# Designing a minibinder against a RiboL-PSP-HEPN domain protein

The starting design was a largely helical, 85-residue minibinder set against a RiboL-PSP-HEPN domain-containing protein from unclassified Acidobacteriota. Effects on binding were inferred from computed models of the complex, so neither structures nor outcomes were measured.

Target: MTDTLKSICEQYTYLNNPRFDFIPNELPRHREIILRDLKELVSAASDEAELEKTVTVLAGTLLEAVLYTFLQSQQDYIAGFGFSFNPEALLSRYVDIFNKSFQDVLPKAVLPNWVVEHRNLVHINRELNSPPDVCWHASRDMLKILNTLLGELSQFSSR

Starting binder: GEFEVYDRFSKEETRSIYSDFSDFFLSVRDNMEEKLIEYLEERGIDYSEETLDRIISALDGSSSYLTAHESFYIYLLLVDLARRR

Computed backbone of the complex, before any changes:
């Protein structure tokens, strides 16, 4: 017996009540885009139709926007690990920089490599070469990961 | 086919097994090998050292040849073997 996407999403505090303290006030357009994308994700996850692929894709888009914004705001911090912020980089690069730079201070927010694989399901060739029922798994994974990430980032910024 | 083991489980079974495996993986921050051994032994799942290393490599991103979806596939094969005994 497994819960619906709607029931799962309703339990995720930071998806439903986000705190964007990690976004500098100097980046209001970034904040607008992230808020819009989060509202669209939650709306899709709340649909009775079980929009698993849609949720997976929207979650991947939101993850990238959140990482982009956070890494841009933390350019001096990641430079201490030998990285520079590149606005043209791929999601996989942002995940790599984030994990390597923040694994010691945000161990709970470390992103598994498969978040990139889940986002890539937007491409038909990737889904065709994935196990059956993959979007059921991926949608639920992405919601959990995003909720944890948003929570950890809000707490990091409040220090 | 390539994912034949999935035919030996119902959708509800694979979803439940995946949820448990994913919760474990998302909870582990260090000592992955030690914790994976404990996870498998608590569930009565036998494994070879090679199979253990393949799962760990895929889960911690050190393998260029395995994906997370393939890691779960390998795990599901182990579960299938364990319940056949």
């Amino acid at each position: 017996m497994t819960d619906t996407l709607k029931s799962i999403c309703e339990q995720y505090t930071y998806l439903n009540n986000p705190r964007f303290d990690f976004i500098p006030n100097e980046l209001p357009r970034h904040r607008e885009i992230i808020l819009r994308d989060l509202k669209e994700l939650v709306s899709a996850a709340s649909d009775e139709a079980e929009l698993e692929k849609t949720v997976t894709v929207l979650a991947g888009t939101l993850l990238e926007a959140v990482l982009y914004t956070f890494l841009q705001s933390q350019q001096d911090y990641i430079a201490g690990f030998g990285f520079s912020f590149n606005p043209e980089a791929l999601l996989s690069r942002y995940v790599d920089i984030f994990n390597k730079s923040f694994q010691d201070v945000l161990p709970k927010a470390v992103l598994p490599n498969w978040v990139v694989e889940h986002r890539n399901l937007v491409h038909i060739n990737r889904e065709l070469n994935s196990p059956p029922d993959v979007c059921w798994h991926a949608s639920r994974d992405m919601l959990k990961i995003l909720n944890t990430l948003l929570g950890e980032l809000s707490q990091f910024s409040s220090r | 086919g390539e994912f034949e083991v999935y035919d030996r489980f119902s959708k509800e079974e694979t979803r439940s097994i995946y949820s448990d495996f994913s919760d474990f993986f998302l909870s582990v921050r260090d000592n992955m090998e030690e914790k994976l051994i404990e996870y498998l032994e608590e569930r009565g799942i036998d494994y070879s050292e090679e199979t253990l290393d393949r799962i760990i490599s895929a889960l911690d991103g050190s393998s260029s040849y395995l994906t997370a979806h393939e890691s779960f596939y390998i795990y599901l094969l182990l579960v299938d073997l364990a319940r056949r005994r």

The binder's Phe3 and Tyr6 rested on the target loop around Pro131 and Pro132. Binder helix 2 ran from the target's Asp133 past Asp141 to Lys144, while the start of helix 5 met its Trp114, Glu117 and Val134. Each mutant was compared with the baseline, the best design up to that point.

## Helix 2 and the start of helix 5

Glu12→Asp/Ser22→Ala/Arg29→Ser was predicted to be damaging. The binder's Ser22 had hydrogen-bonded to the target's Asp141, and Arg29 to the backbone of its Pro107. Alanine lacks a hydroxyl and serine lacks arginine's reach, so either loss could have mattered, but the mutant could not be placed reliably on the target.

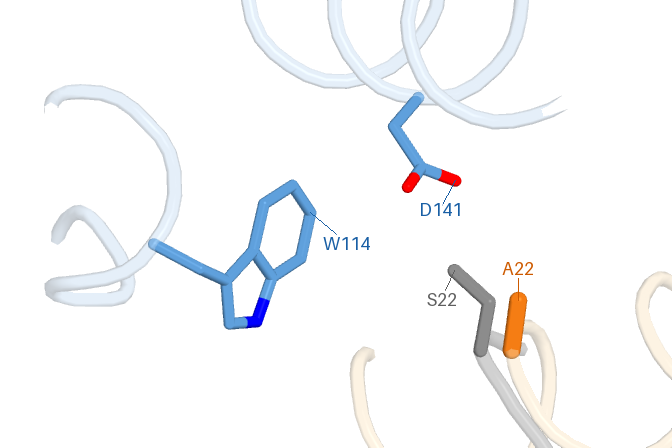
Ser22→Ala near the target's Trp114 and Asp141, with the old side chain gray, the new one orange and target residues blue. Here and below, any dashes link polar atoms that lie close in one sampled model; the text follows the consensus of the predictions, so the two can differ.

Asp23→Gln/Arg29→Met/His69→Gln was expected to be a weaker binder, and its position was uncertain. Neutral glutamine could not reproduce Asp23's salt bridge with the target's Lys144. The mutant also gave up Arg29's hydrogen-bonding group and the His69 ring that had lain against the target's Pro131 and Val134.

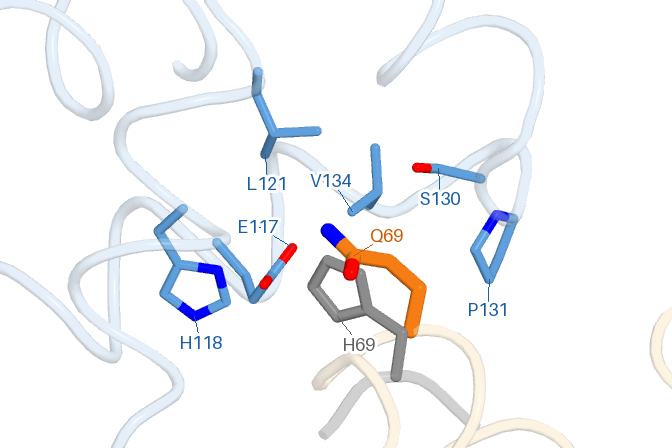
His69→Gln among the target's Glu117, His118, Leu121, Pro131 and Val134.

Glu70→Lys was predicted to be advantageous and entered the baseline. Glutamate had made no lasting contact, and lysine only grazed the target's Asn129. However, the neighbouring binder residue, His69, gained contact with the target's Leu121 and a hydrogen bond to its Ser130. The charge reversal may therefore have helped indirectly, by settling the histidine.

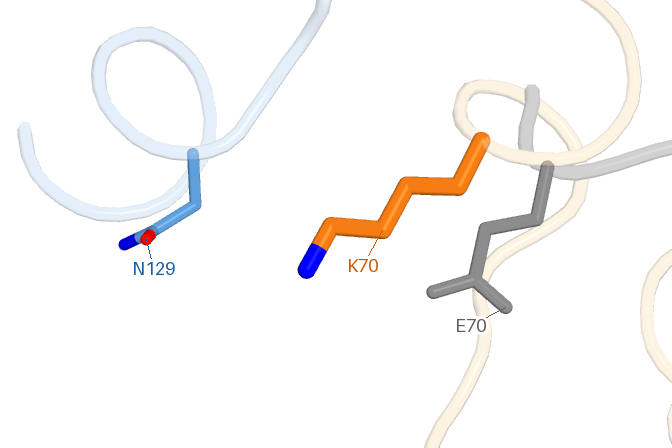
Glu70→Lys beside the target's Asn129.

Thr14→Val/His69→Glu gave a weaker predicted binder, without a dependable arrangement. Thr14 had only brushed the target's His137, whereas His69 had sat among its Glu117, His118, Leu121, Pro131 and Val134, hydrogen-bonding to His118 and Ser130. A carboxylate plausibly suited this partly nonpolar, already acidic pocket poorly.

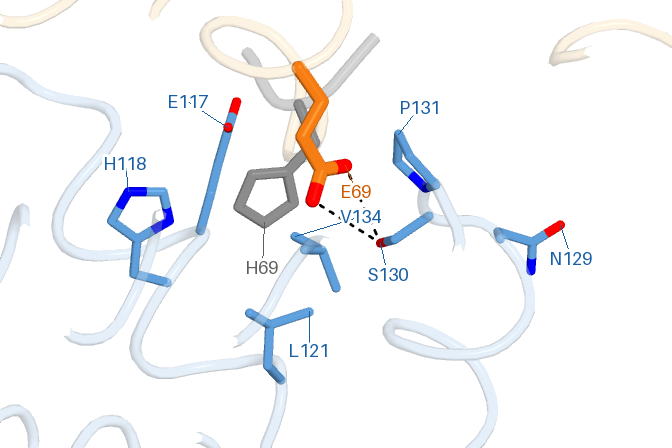
His69→Glu with the target's Glu117, His118, Leu121, Ser130, Pro131 and Val134.

Arg15→Asn, made alone, was predicted to be damaging. Arginine had formed a salt bridge with the target's Asp133 and leaned against its Trp136. Although the new contacts could not be established, short, neutral asparagine probably lacked both the charge and the length for that role.

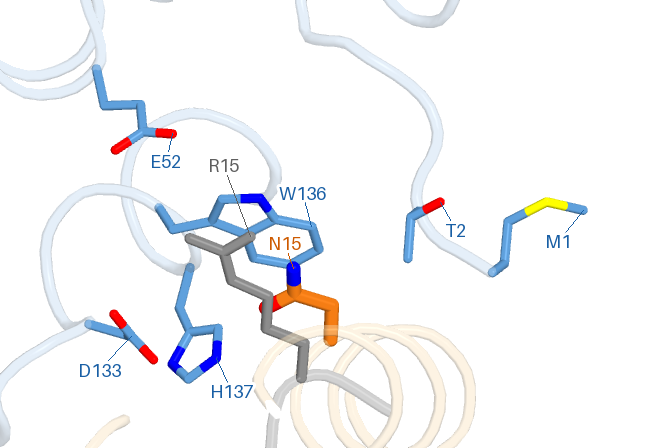
Arg15→Asn near the target's Thr2, Glu52, Asp133 and Trp136.

## The target's proline loop and Trp114 surface

Phe3→Tyr/Tyr6→Phe was expected to be a stronger binder and became the baseline. Both rings stayed against the target's Pro131 and Pro132, as aromatic faces often do with proline, and Tyr3 added a hydrogen bond to the backbone of target Asn129. Elsewhere, the binder's Tyr18 reached target Trp114, while His69 lost its bond to target Ser130. The new hydroxyl was a plausible source of the gain, though the mutations were not separated.

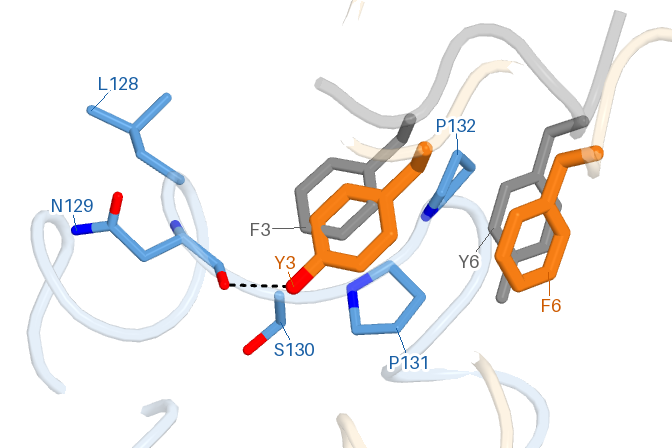
Phe3→Tyr/Tyr6→Phe along the target's Asn129, Ser130, Pro131 and Pro132.

Phe25→Trp/His69→Lys was predicted to be severely damaging, and no trustworthy complex emerged. Phe25 had fitted against the target's Pro112 and Trp114, where a larger ring may have been crowded. Flexible, charged lysine may also have filled the His69 pocket poorly.

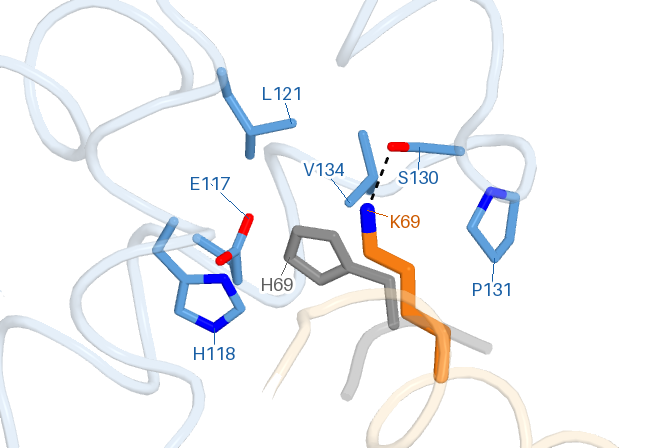
His69→Lys among the target's Glu117, His118, Leu121, Pro131 and Val134.

With Tyr3→Gly/Leu26→Tyr/Ala68→Pro, the binder was expected to be much weaker, and its placement was unresolved. Glycine removed the ring from the target's proline loop. Tyrosine added bulk where Leu26 had nestled against the target's Pro112, Lys144 and Ile145. Proline, lacking an amide hydrogen, threatened Ala68's backbone hydrogen bond to target Glu117.

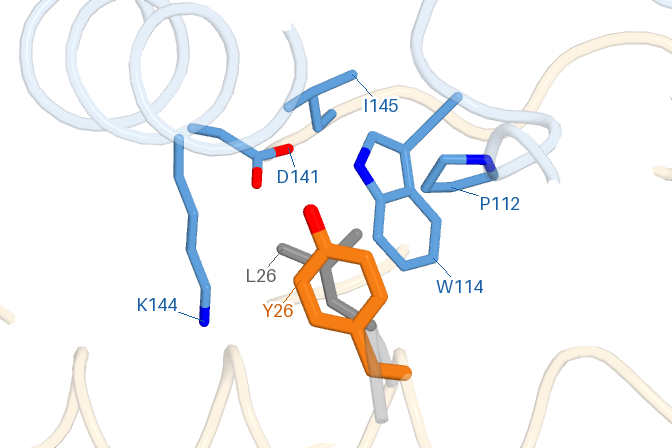
Leu26→Tyr near the target's Pro112, Lys144 and Ile145.

Ala68→Phe by itself was predicted to be damaging. Like alanine, phenylalanine touched the target's Trp114 and kept the backbone bond to its Glu117. The binder's Arg15 gained contact with target His137, but Tyr18 left target Trp114, Phe25 left target Pro112, and His69 lost its hydrogen bond to target His118. In this background, the larger ring seemed to disturb its neighbours.

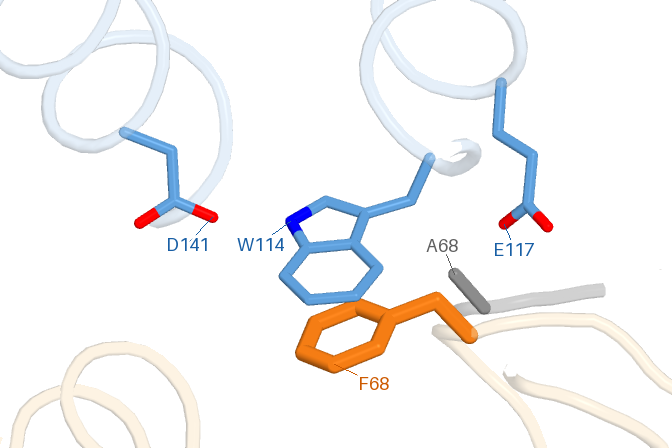
Ala68→Phe with the target's Trp114, Glu117 and Asp141.

## The target's His118 pocket and binder helix 4

A much weaker binder was expected from Tyr3→Phe/Gly61→Val/His69→Phe, whose binding geometry remained uncertain. The phenylalanines kept rings at both sites, but their side chains could not hydrogen-bond to the target's Asn129 or His118. Valine also restricted a binder loop near target Asn113.

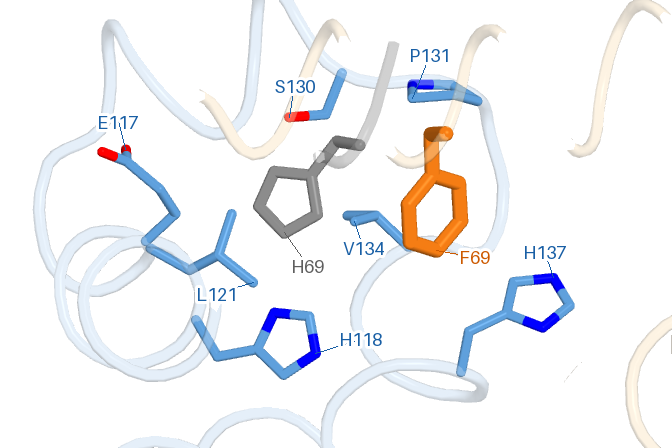
His69→Phe with the target's Glu117, His118, Leu121, Val134 and His137.

Leu59→Glu/Tyr73→Ile was predicted to be highly damaging. Leu59, in binder helix 4, had covered part of the target's Trp114, while Tyr73 had only skimmed its Pro131. No convincing complex was obtained, but putting a charge against tryptophan's nonpolar ring was a likely cost.

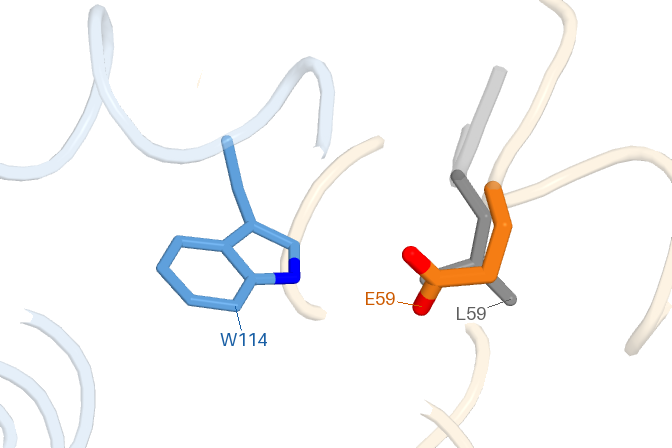
Leu59→Glu beside the target's Trp114.

Thr14→Ser/His69→Phe also gave a far weaker predicted binder with no reliable placement. The change at position 14 was conservative and peripheral, so suspicion fell on position 69. Phenylalanine lacks the ring nitrogens that allowed histidine to bond with the target's His118.

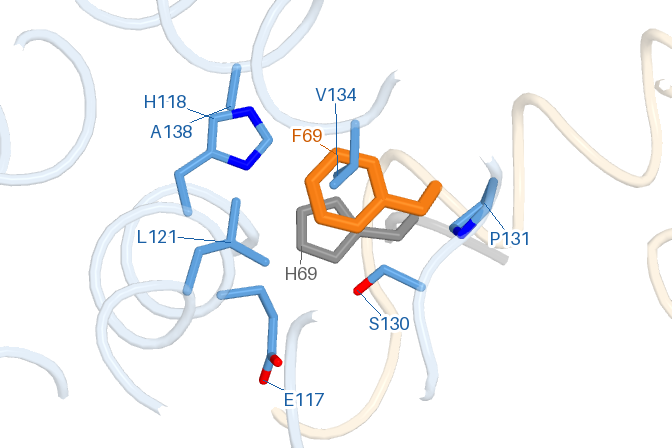
His69→Phe near the target's His118, Leu121, Pro131, Val134 and Ala138.

Thr14→Ile/Asp60→Glu/His69→Tyr was predicted to be very damaging, leaving the arrangement in doubt. Thr14 and Asp60 had made only marginal contact with the target's His137 and Asn113, respectively. Tyrosine can hydrogen-bond, but its hydroxyl lies farther out than histidine's nitrogens, perhaps too far for this pocket.

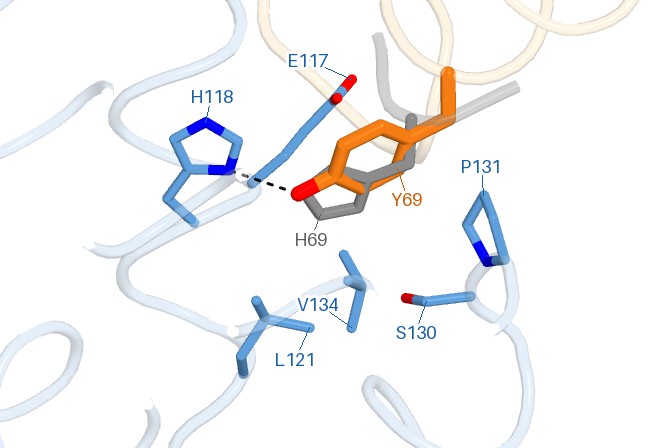
His69→Tyr among the target's Glu117, His118, Leu121, Pro131 and Val134.

Leu59→Ile/Asp60→Gly was expected to bind far more weakly and could not be positioned with confidence. Isoleucine stayed hydrophobic but changed the shape facing the target's Trp114, and glycine may have loosened helix 4. The few earlier contacts did not explain so large a loss.

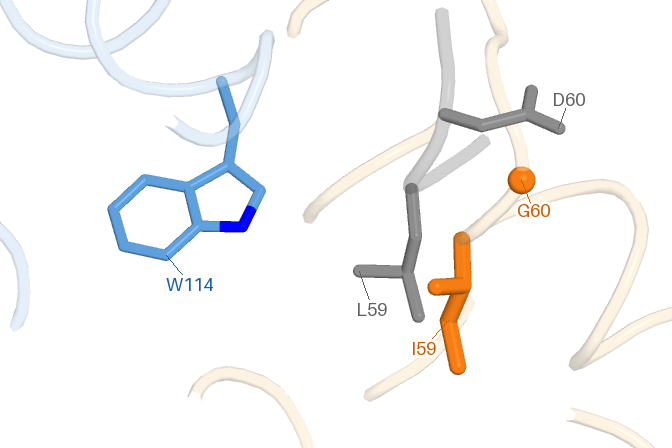
Leu59→Ile/Asp60→Gly near the target's Trp114.

## The binder's N-terminus and helix 5

Tyr3→Ile/Arg15→Ile/Phe72→Ala was predicted to be severely damaging, with no credible model of the complex. It removed both the aromatic ring on the target's proline loop and the charge paired with its Asp133. Phe72 had made no persistent target contact, but might have supported the binder's fold.

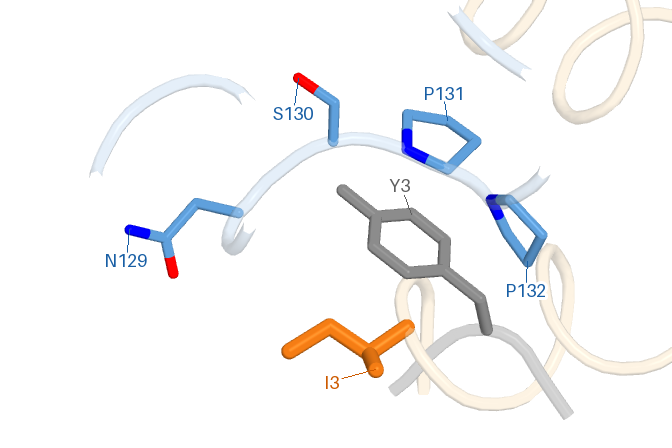
Tyr3→Ile, laid onto the earlier design's pose, with the target's Asn129, Ser130, Pro131 and Pro132.

For Tyr3→Leu/Phe6→Tyr/Thr67→Ile, the expectation was a much weaker binder of uncertain orientation. Leucine offered neither a flat ring for the target's prolines nor a hydroxyl for its Asn129. Isoleucine replaced a polar neighbour of target Glu117 with a greasy one. Tyr6 merely restored the starting residue, making it a less obvious culprit.

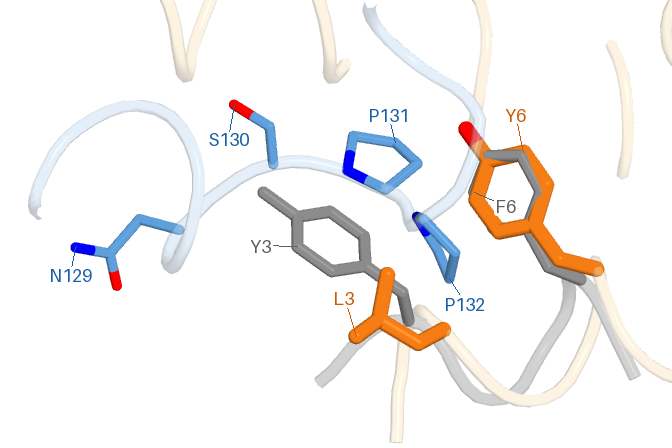
Tyr3→Leu/Phe6→Tyr along the target's Asn129, Ser130, Pro131 and Pro132.

Phe6→Tyr/Ala68→Phe/Ser71→Ala was predicted to be strongly advantageous and became the baseline. Positions 6 and 68 kept their target partners, and position 71 still had no lasting one. The gains lay in helix 2, where Glu12 met the target's Thr2, Arg15 formed a salt bridge with its Glu52, and Ser19 hydrogen-bonded to its Arg140. Meanwhile, Tyr18, Phe25 and His69 lost contact with the target's Trp114, Pro112 and Glu117, respectively.

Because Ala68→Phe alone had been unfavorable, its effect appeared to depend on context. Helix-favoring Ala71 or the restored Tyr6 may have helped accommodate the ring, but neither was tested singly.

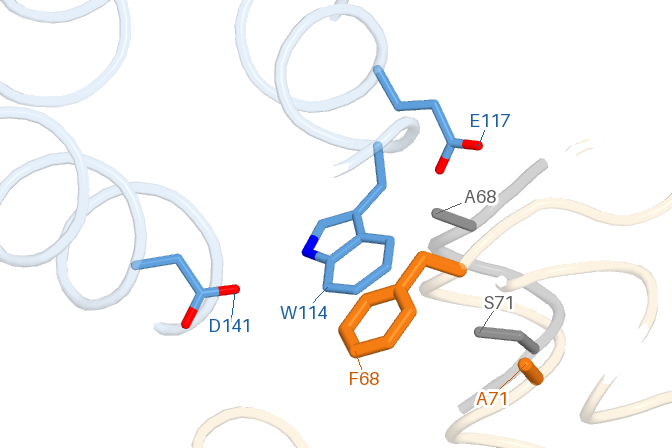
Ala68→Phe/Ser71→Ala with the target's Trp114, Glu117 and Asp141.

Phe68→Pro was expected to be a far weaker binder. Proline still touched the target's Trp114 and Glu117, but the backbone hydrogen bond vanished, consistent with its missing amide hydrogen. The binder's Phe25 and His69 regained some contacts, while Glu12 and Arg15 left target Thr2 and the salt bridge to target Glu52 broke. Losing the bond and the ring together may have shifted the whole binder.

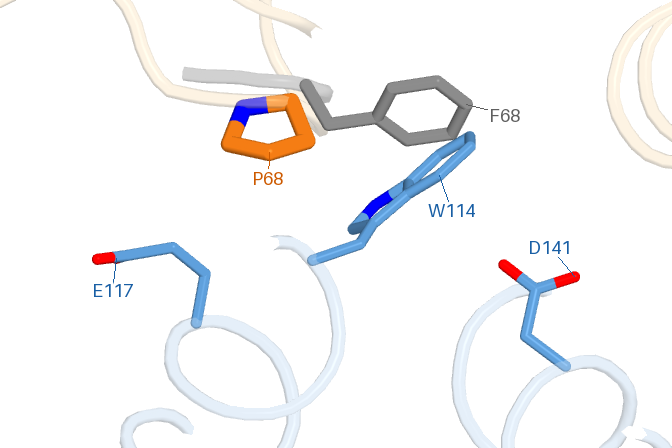
Phe68→Pro with the target's Trp114, Glu117 and Asp141.

## The interface as a whole

The best design carried Phe3→Tyr/Ala68→Phe/Glu70→Lys/Ser71→Ala, with position 6 back to tyrosine. It was expected to be a much stronger binder than the start, and its interface was modelled with confidence.

Final binder: GEYEVYDRFSKEETRSIYSDFSDFFLSVRDNMEEKLIEYLEERGIDYSEETLDRIISALDGSSSYLTFHKAFYIYLLLVDLARRR

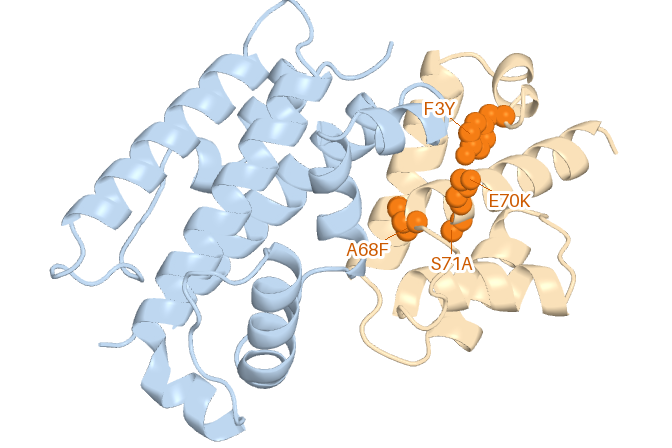
The final complex, with the target pale blue, the binder pale orange and side chains that differ from the start as orange spheres.

The predictions favored aromatic rings at binder positions 3 and 6 against the target's prolines, with Tyr3 also bonding to the Asn129 backbone. Along helix 2, they favored a long, positive Arg15 for the target's Glu52 and Asp133. The best design also kept hydroxyls at 18 and 22 for target Asp141, and Ser19 and acidic Asp23 facing the target's basic Arg140 and Lys144.

Hydrophobic Phe25, Leu26 and Leu59 covered the target's Pro112, Trp114 and Ile145. Position 68 appeared to need a free backbone amide for target Glu117, and phenylalanine there was favored only alongside Tyr6 and Ala71. Lysine was preferred to glutamate at 70. Every mutant replacing His69 fared worse, though always with other mutations present.

The clearest changes to avoid were asparagine at 15 and proline at 68. More tentatively, the predictions argued against removing the ring at 3, enlarging 25 or 26, placing a charge at 59, or replacing the compact, hydrogen-bonding histidine at 69.